User: What surface does this antibody Fv cover on its target, a bacterial type II toxin-antitoxin mRNA interferase toxin of the RelE/StbE family?

Target: MREVIITSSFKKDYKRLKRSARYNMDELQKVVEQLSISILPLAQKYRDHSLTGNLNYCRECHIRPDWLFIYRLDENDLVLVRTGSHSDLSNLQNG

Starting design: VH: EVKLVESGGGLVKPGGSLKLSCAASGFTVSEYGMSWIRQTPEKRLEWVATITPDGIFTYYPDSVKGRFTISKDNARNTLYLQMSSLRSGDTALYYCTRAHRKKNAEDVWGQGTTVTVSS VL: DVLMTQTPLSLPVSLGDQASISCRSSQSFNDGFSNNLLEWYLQKPGQSPKLLIYKVSNRYSGVPDRFSGSGSGTDFTLKISRVEAEDLGVYYCFQRQLLPLTFGSGTKLEIK

Predicted starting complex, target first:
């Protein structure tokens, strides 16, 4: 099981989504569990893919169609970078 | 001095509940991954639960999932294990452990607290 | 579940002997990275387990260099080059690669 490293930005995102009551946080927990122990691709419904530019070395998947999860995966660590809607995360593409 | 002290063990009937506590000193519980590991009367070691440093994610084996809950209280610098629907197979010495930040290994262990589930 | 099988279950030795303890996993730890998350712990009588080795072969702080770990995939070994009285107790391997996290059954190192 990889070490799960939670960034300050992800922690803020997580608290915001949890407060909103629109998100079932168990769905995110399930994906984090799978990424902690598996090298197999996430299920196709998550539309997992690599990012480029400022988020090089990161991957993005869709917990739900408008619920993004950005992470970095290496041999030792699973780094949780950001999560939220397309609107919540839109500034990452401009920055 | 880094130290972990478990408490709250005791004798309980099958189907009962019990809450274990682990008081930490010499470090801040919110900065470390922490776990519960139990030792059965047969001296087998069994992993029971893990919680991430800031308490957001928890992990359990299927044998306890849905019955046990690991949590932290940062204000009291304390780790907890809430146990419910206890069975005779849960009889063990329960250790609280801290994971090393970079090595991930359990580098600090308490002395344990005994849980006995008597039918 | 990953079953960790330790052999032998009991290892009688004389002081100064070399000792070798095997740990075998029911599943390969190959995850596409060369990182095997396997640890060794020693539990002396009446004490809590103590970390000896992490990531197969790395000695934890304060562990004597007579302890060495090796292996990969499914087969792992702990060696003690010259057994001392303080080395007596039960040795456990532990894998944290796959959920659930699992311990070996233990190997008791004791005097002949």

Expert: It covers the toxin's N-terminal strand, neighboring helices and a loop rich in acidic residues. All structures and outcomes here are model predictions, untested by experiment. Numbering is sequential along each chain; binder residues are marked VH or VL, and the rest belong to the target.

User: Suppose the first trial changes VH tyrosine 59 to glutamine. Would that make a poorer binder?

Expert: Yes, a far poorer one is predicted. VH Tyr59, in CDR-H2, lies against Met1 and Glu33 and hydrogen-bonds to Ser36. The variant has no reliable pose. Glutamine can form hydrogen bonds, but probably cannot replace the ring's broad surface.

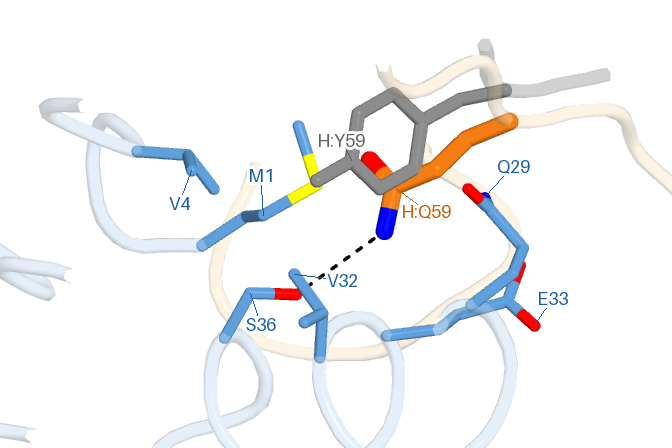
VH tyrosine 59 to glutamine near Met1, Glu33 and Ser36, with the old side chain gray, the new orange and target residues blue. Only one of the repeated predictions is pictured each time, with dashes for its possible hydrogen bonds; the text goes by what most predictions agree on, which may be fewer bonds.

User: With VL lysine 55 to threonine and VL arginine 96 to valine, is binding weaker or stronger?

Expert: Much weaker, by prediction. VL Lys55 in CDR-L2 hydrogen-bonds to Asn76, while VL Arg96 in CDR-L3 bonds backbone to backbone with Met1. The variant cannot be placed confidently. Threonine may be too short to reach Asn76, but either substitution could be responsible.

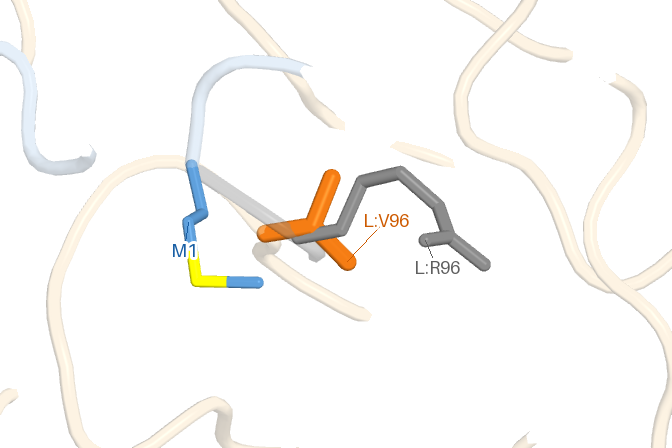
VL arginine 96 to valine beside Met1.

User: Is VL leucine 37 to methionine predicted to bind more strongly?

Expert: No, it appears comparable. This CDR-L1 leucine rests against Met1, whereas methionine only grazes it, suggesting that a snug fit here matters little. The start remains the working design.

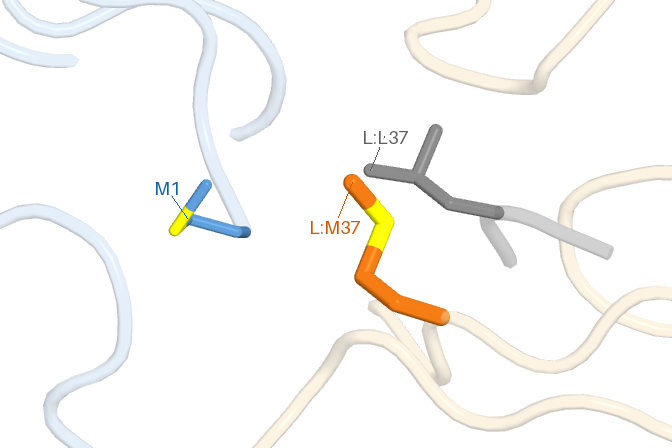
VL leucine 37 to methionine beside Met1.

User: Is binding preserved with VH tyrosine 59 to arginine and VL glycine 32 to serine?

Expert: No, predicted binding falls sharply, with no dependable pose. VL Gly32 has no steady contact to lose. Arginine might pair with Glu33, but it removes the ring lying against Met1. That echoes the glutamine result, though serine could also disturb CDR-L1.

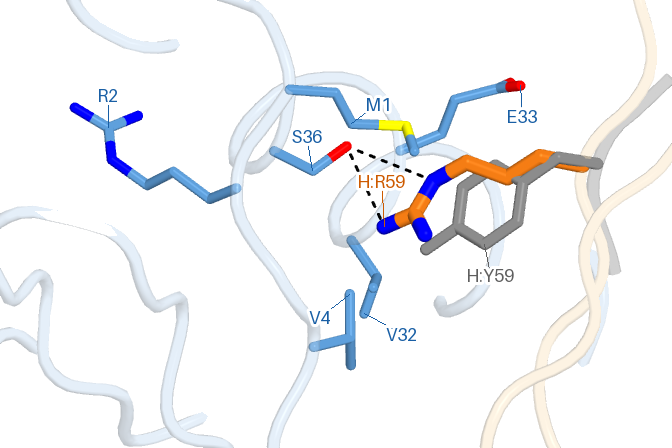
VH tyrosine 59 to arginine near Met1, Glu33 and Ser36.

User: How would VL arginine 96 to glycine change the interaction?

Expert: Its predicted strength hardly changes. Glycine keeps the backbone bond to Met1, so the arginine side chain seems dispensable. Elsewhere, VH Phe57 gains Val4 and VH Asn104 loses Glu3. The working design stays.

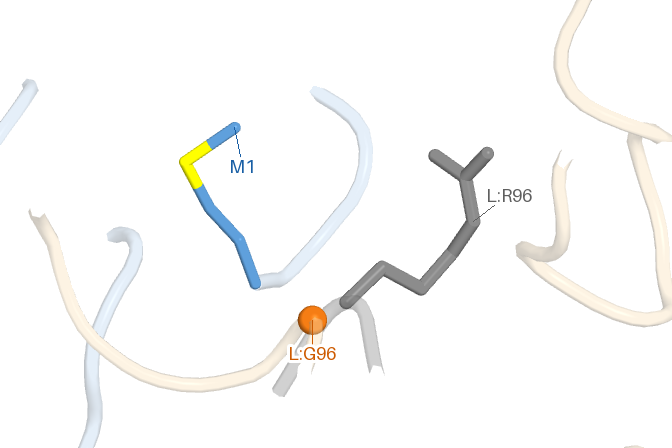
VL arginine 96 to glycine beside Met1.

User: Suppose we change VH phenylalanine 57 to arginine. Would binding suffer?

Expert: Yes, severely, in the prediction. This CDR-H2 ring nestles among Ile6, Phe10, Leu28, Gln29, Val32 and Leu80. Arginine yields no trustworthy pose, plausibly because burying a charge in this largely hydrophobic pocket is costly.

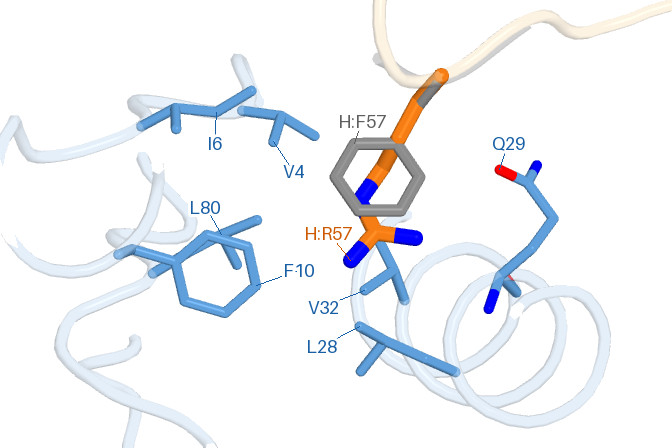
VH phenylalanine 57 to arginine, laid onto the earlier pose, near Ile6, Phe10, Val32 and Leu80.

User: Do VH asparagine 104 to aspartate and VL leucine 98 to phenylalanine bind less or more tightly?

Expert: Far less tightly, as modelled. VH Asn104 in CDR-H3 touches Glu3, and VL Leu98 skims Ile37. The variant's placement is uncertain. Aspartate could repel Glu3, or phenylalanine could crowd CDR-L3; this trial cannot separate them.

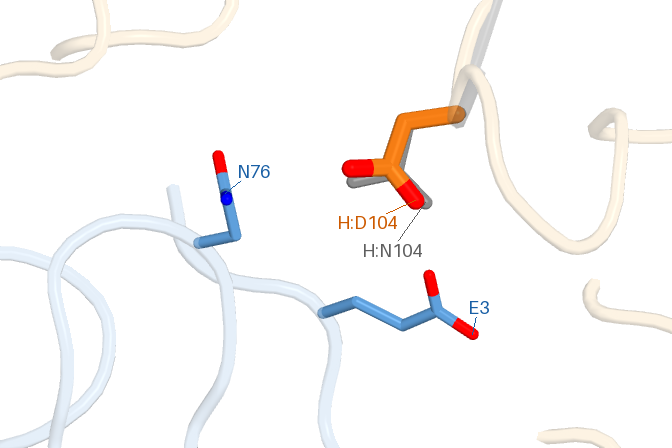
VH asparagine 104 to aspartate, laid onto the earlier pose, near Glu3 and Asn76.

User: Are VH isoleucine 56 to threonine and VL leucine 37 to isoleucine predicted to strengthen binding?

Expert: No, it appears much weaker, without a credible pose. VH Ile56 covers Ile6 and Tyr14, which may suit a smaller, polar threonine poorly. Branching close to the backbone at VL 37, beside Met1, could also contribute.

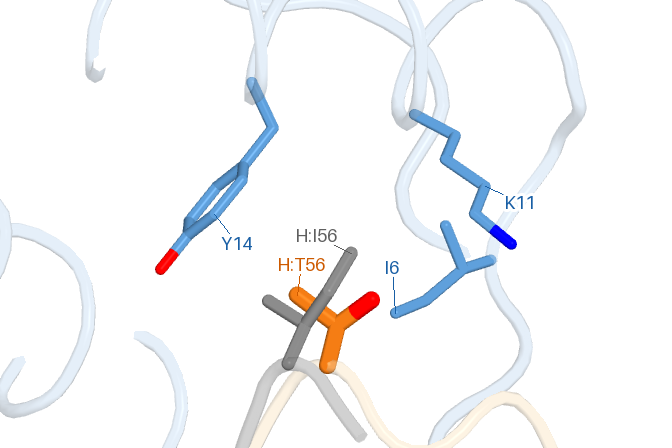
VH isoleucine 56 to threonine near Ile6, Lys11 and Tyr14.

User: Does binding survive VH phenylalanine 57 to tryptophan with VL aspartate 31 to tryptophan?

Expert: No, it is predicted to drop steeply, and the pose is unresolved. Tryptophan may overfill the pocket around VH Phe57. However, VL Asp31, which brushes Arg2 and Ile39, also gains bulk and loses its charge, so the cause remains open.

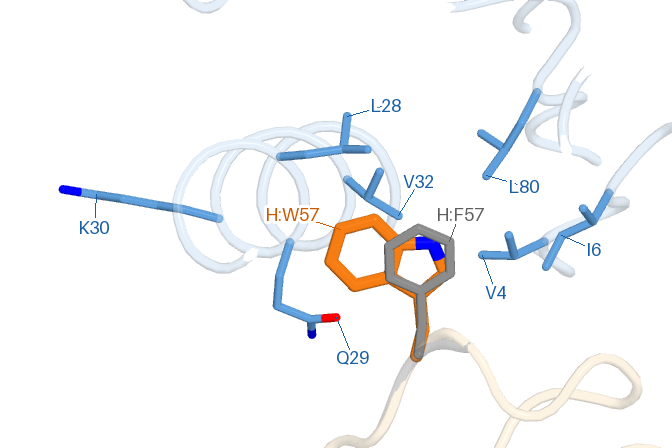
VH phenylalanine 57 to tryptophan, laid onto the earlier pose, near Ile6, Leu28, Val32 and Leu80.

User: What would VH glycine 33 to serine and VL asparagine 35 to threonine do?

Expert: They would strengthen predicted binding. VL Asn35 touches Glu75 and hydrogen-bonds to its backbone; threonine bonds to Glu75 too, and its hydroxyl may suit this acidic residue. VH 33, in CDR-H1, has no steady contact before or after, and VH Asn104 loses Glu3. Neither substitution can be credited alone, and both enter the working design.

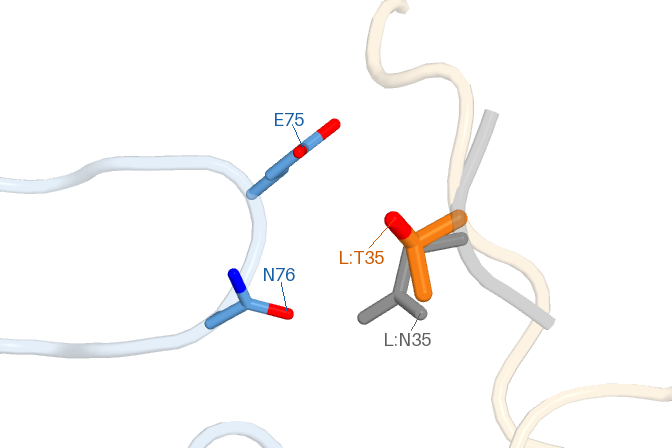
VL asparagine 35 to threonine near Glu75 and Asn76.

User: Suppose we add VH isoleucine 56 to leucine and VH histidine 100 to aspartate. Is the binder poorer?

Expert: No, it is predicted to be about as good. Leucine keeps Ile6 and Tyr14, and neither residue at VH 100 steadily touches the target. Other contacts shuffle, with VH Asn104 trading a bond to the Asn76 backbone for one to the Met1 backbone. Neither substitution is kept.

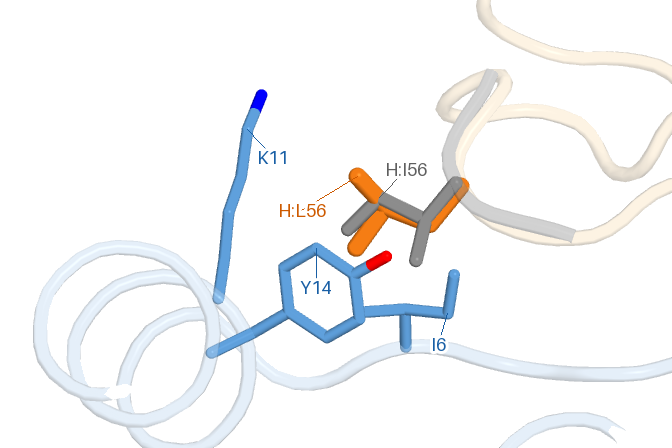
VH isoleucine 56 to leucine near Ile6, Lys11 and Tyr14.

User: With VL glycine 32 to glutamine and VL leucine 37 to phenylalanine, is binding weaker or stronger?

Expert: Stronger, by prediction. VL Leu37 by now only grazes Met1, while phenylalanine lies against Arg2, possibly because an aromatic face suits arginine's flat, charged end. Glutamine adds light contact with Ser38 and Leu73. The pair is carried forward, although some Met1 contacts and the VL Thr35 bond to Glu75 disappear.

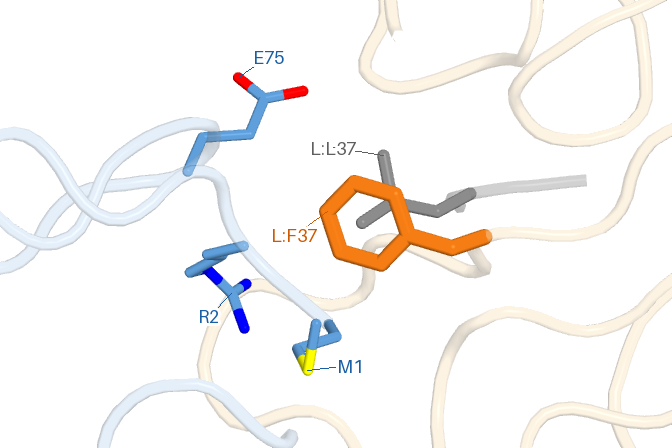
VL leucine 37 to phenylalanine near Met1, Arg2 and Glu75.

User: Is VH aspartate 54 to serine predicted to bind more strongly?

Expert: Yes, it appears to. Both residues touch Ile6, and a small, neutral side chain probably suits that hydrophobic neighbor better. VH Ser33 now hydrogen-bonds to Glu3 and VH Phe57 gains Val4, while VH Ile56 and VH Phe57 lose Ile6. Serine joins the working design.

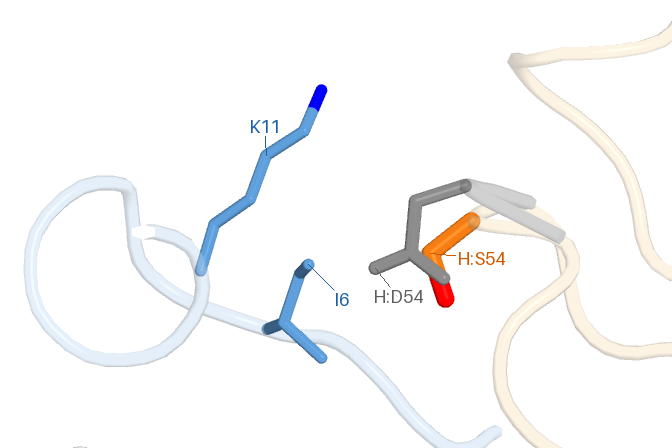
VH aspartate 54 to serine near Ile6 and Lys11.

User: Is binding preserved with VH phenylalanine 57 to leucine?

Expert: No, predicted binding is greatly reduced. Leucine retains Gln29 and Val32 but loses Val4, Phe10 and Leu80, and VH Thr52 and VH Pro53 lose their contacts with the strand. VH Ile56 gains Ile6 and Lys11, apparently without compensating. The pocket seems to need the ring's size and shape as well as hydrophobicity.

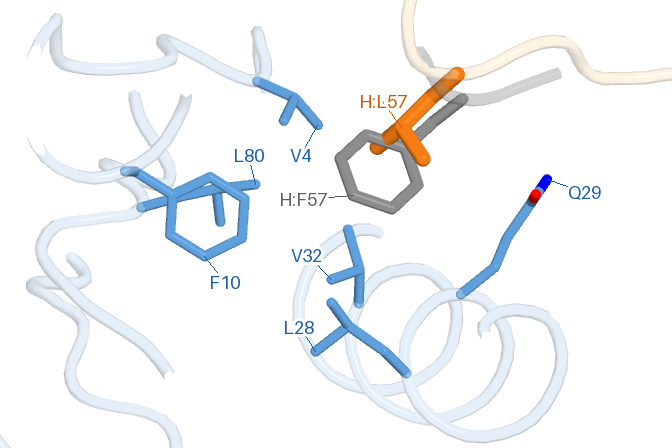
VH phenylalanine 57 to leucine near Val4, Phe10, Gln29, Val32 and Leu80.

User: How would VH proline 53 to isoleucine and VL glutamine 97 to threonine affect the interaction?

Expert: They are predicted to leave it much the same. Isoleucine touches Glu3 as proline does. Threonine exchanges glutamine's glancing contacts with Met1, Ile37 and Ile39 for a firmer one with Ile39. The pair is not adopted.

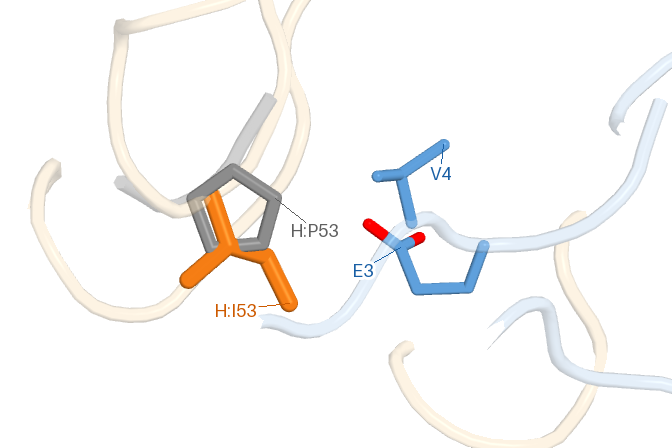
VH proline 53 to isoleucine near Glu3 and Val4.

User: Suppose we change VL aspartate 31 to tyrosine. Would that make a poorer binder?

Expert: Yes, a poorer one is expected. In the working design, VL Asp31 forms a salt bridge with Arg2 and a hydrogen bond with Ser38. Tyrosine trades these for contact with Ile39, and VL Phe37 loses Arg2 too. The negative charge probably helps hold that arginine in place.

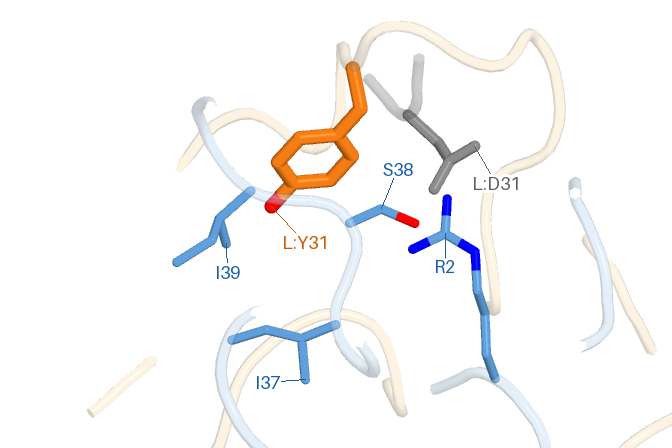
VL aspartate 31 to tyrosine near Arg2, Ser38 and Ile39.

User: Does VH isoleucine 56 to leucine, on its own, bind less or more tightly?

Expert: About equally, as modelled. Both side chains rest on Tyr14, which seems to accept either hydrophobic shape. Isoleucine stays.

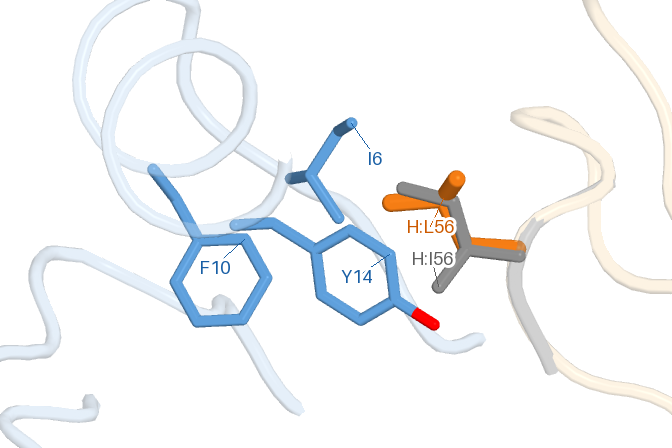
VH isoleucine 56 to leucine near Ile6, Phe10 and Tyr14.

User: Is VL threonine 35 to arginine predicted to bind more strongly?

Expert: No, it appears weaker. Arginine turns simple contact with Glu75 into a salt bridge, but VH Ser33 loses its bond to Glu3 and VL Phe33 loses Arg2. The long, positive side chain may unsettle the arrangement around Arg2, outweighing the new charge pair. Threonine stays.

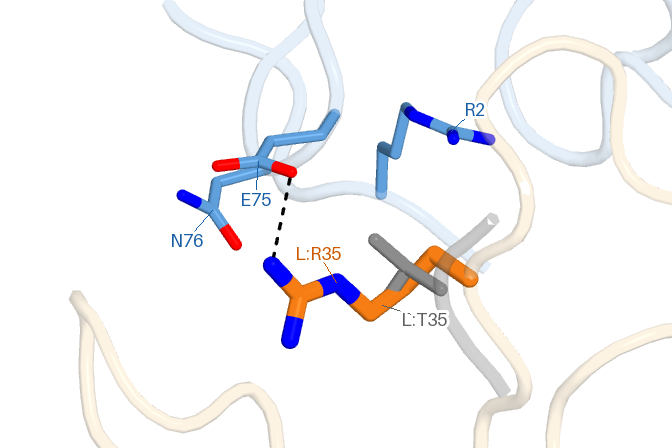
VL threonine 35 to arginine near Arg2, Glu75 and Asn76.

User: Which design is best overall?

Expert: The one combining VH glycine 33 to serine, VH aspartate 54 to serine, VL glycine 32 to glutamine, VL asparagine 35 to threonine and VL leucine 37 to phenylalanine. It is predicted to bind far better than the start, with a confidently modelled interface.

Its sequence: VH: EVKLVESGGGLVKPGGSLKLSCAASGFTVSEYSMSWIRQTPEKRLEWVATITPSGIFTYYPDSVKGRFTISKDNARNTLYLQMSSLRSGDTALYYCTRAHRKKNAEDVWGQGTTVTVSS VL: DVLMTQTPLSLPVSLGDQASISCRSSQSFNDQFSTNFLEWYLQKPGQSPKLLIYKVSNRYSGVPDRFSGSGSGTDFTLKISRVEAEDLGVYYCFQRQLLPLTFGSGTKLEIK

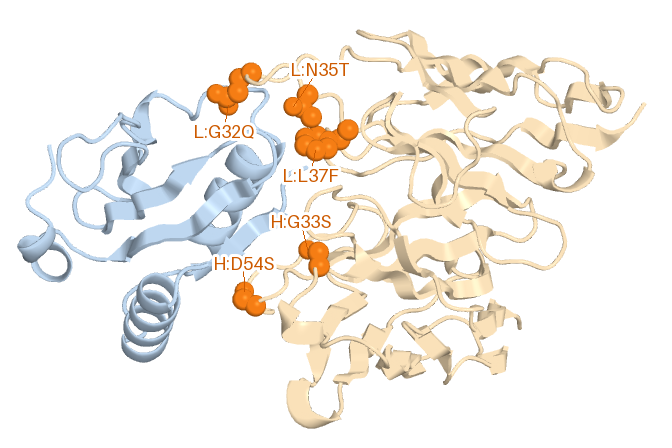
The whole final complex, with the target pale blue, the binder pale orange and side chains that differ from the start as orange spheres.

User: What does this target want from a binder?

Expert: The predictions favor a hydrophobic core in CDR-H2: phenylalanine at VH 57 among Val4, Phe10, Val32 and Leu80, tyrosine at VH 59 against Met1 and Glu33, and isoleucine or leucine at VH 56 against Tyr14. Beside Ile6, neutral serine at VH 54 is preferred to aspartate.

Around Arg2, they favor aspartate at VL 31, with aromatic neighbors at VL 33 and VL 37. The best design also sets VH Ser33 against Glu3, VL Thr35 against Glu75, and VL Lys55 and VH Asn104 against Asn76, though their individual worth is less certain. VL 96 appears to contribute through its backbone.

They argue against charging or shrinking VH 57, removing the ring at VH 59, giving up the charge at VL 31, and placing arginine at VL 35, where a new salt bridge comes with lost contacts elsewhere.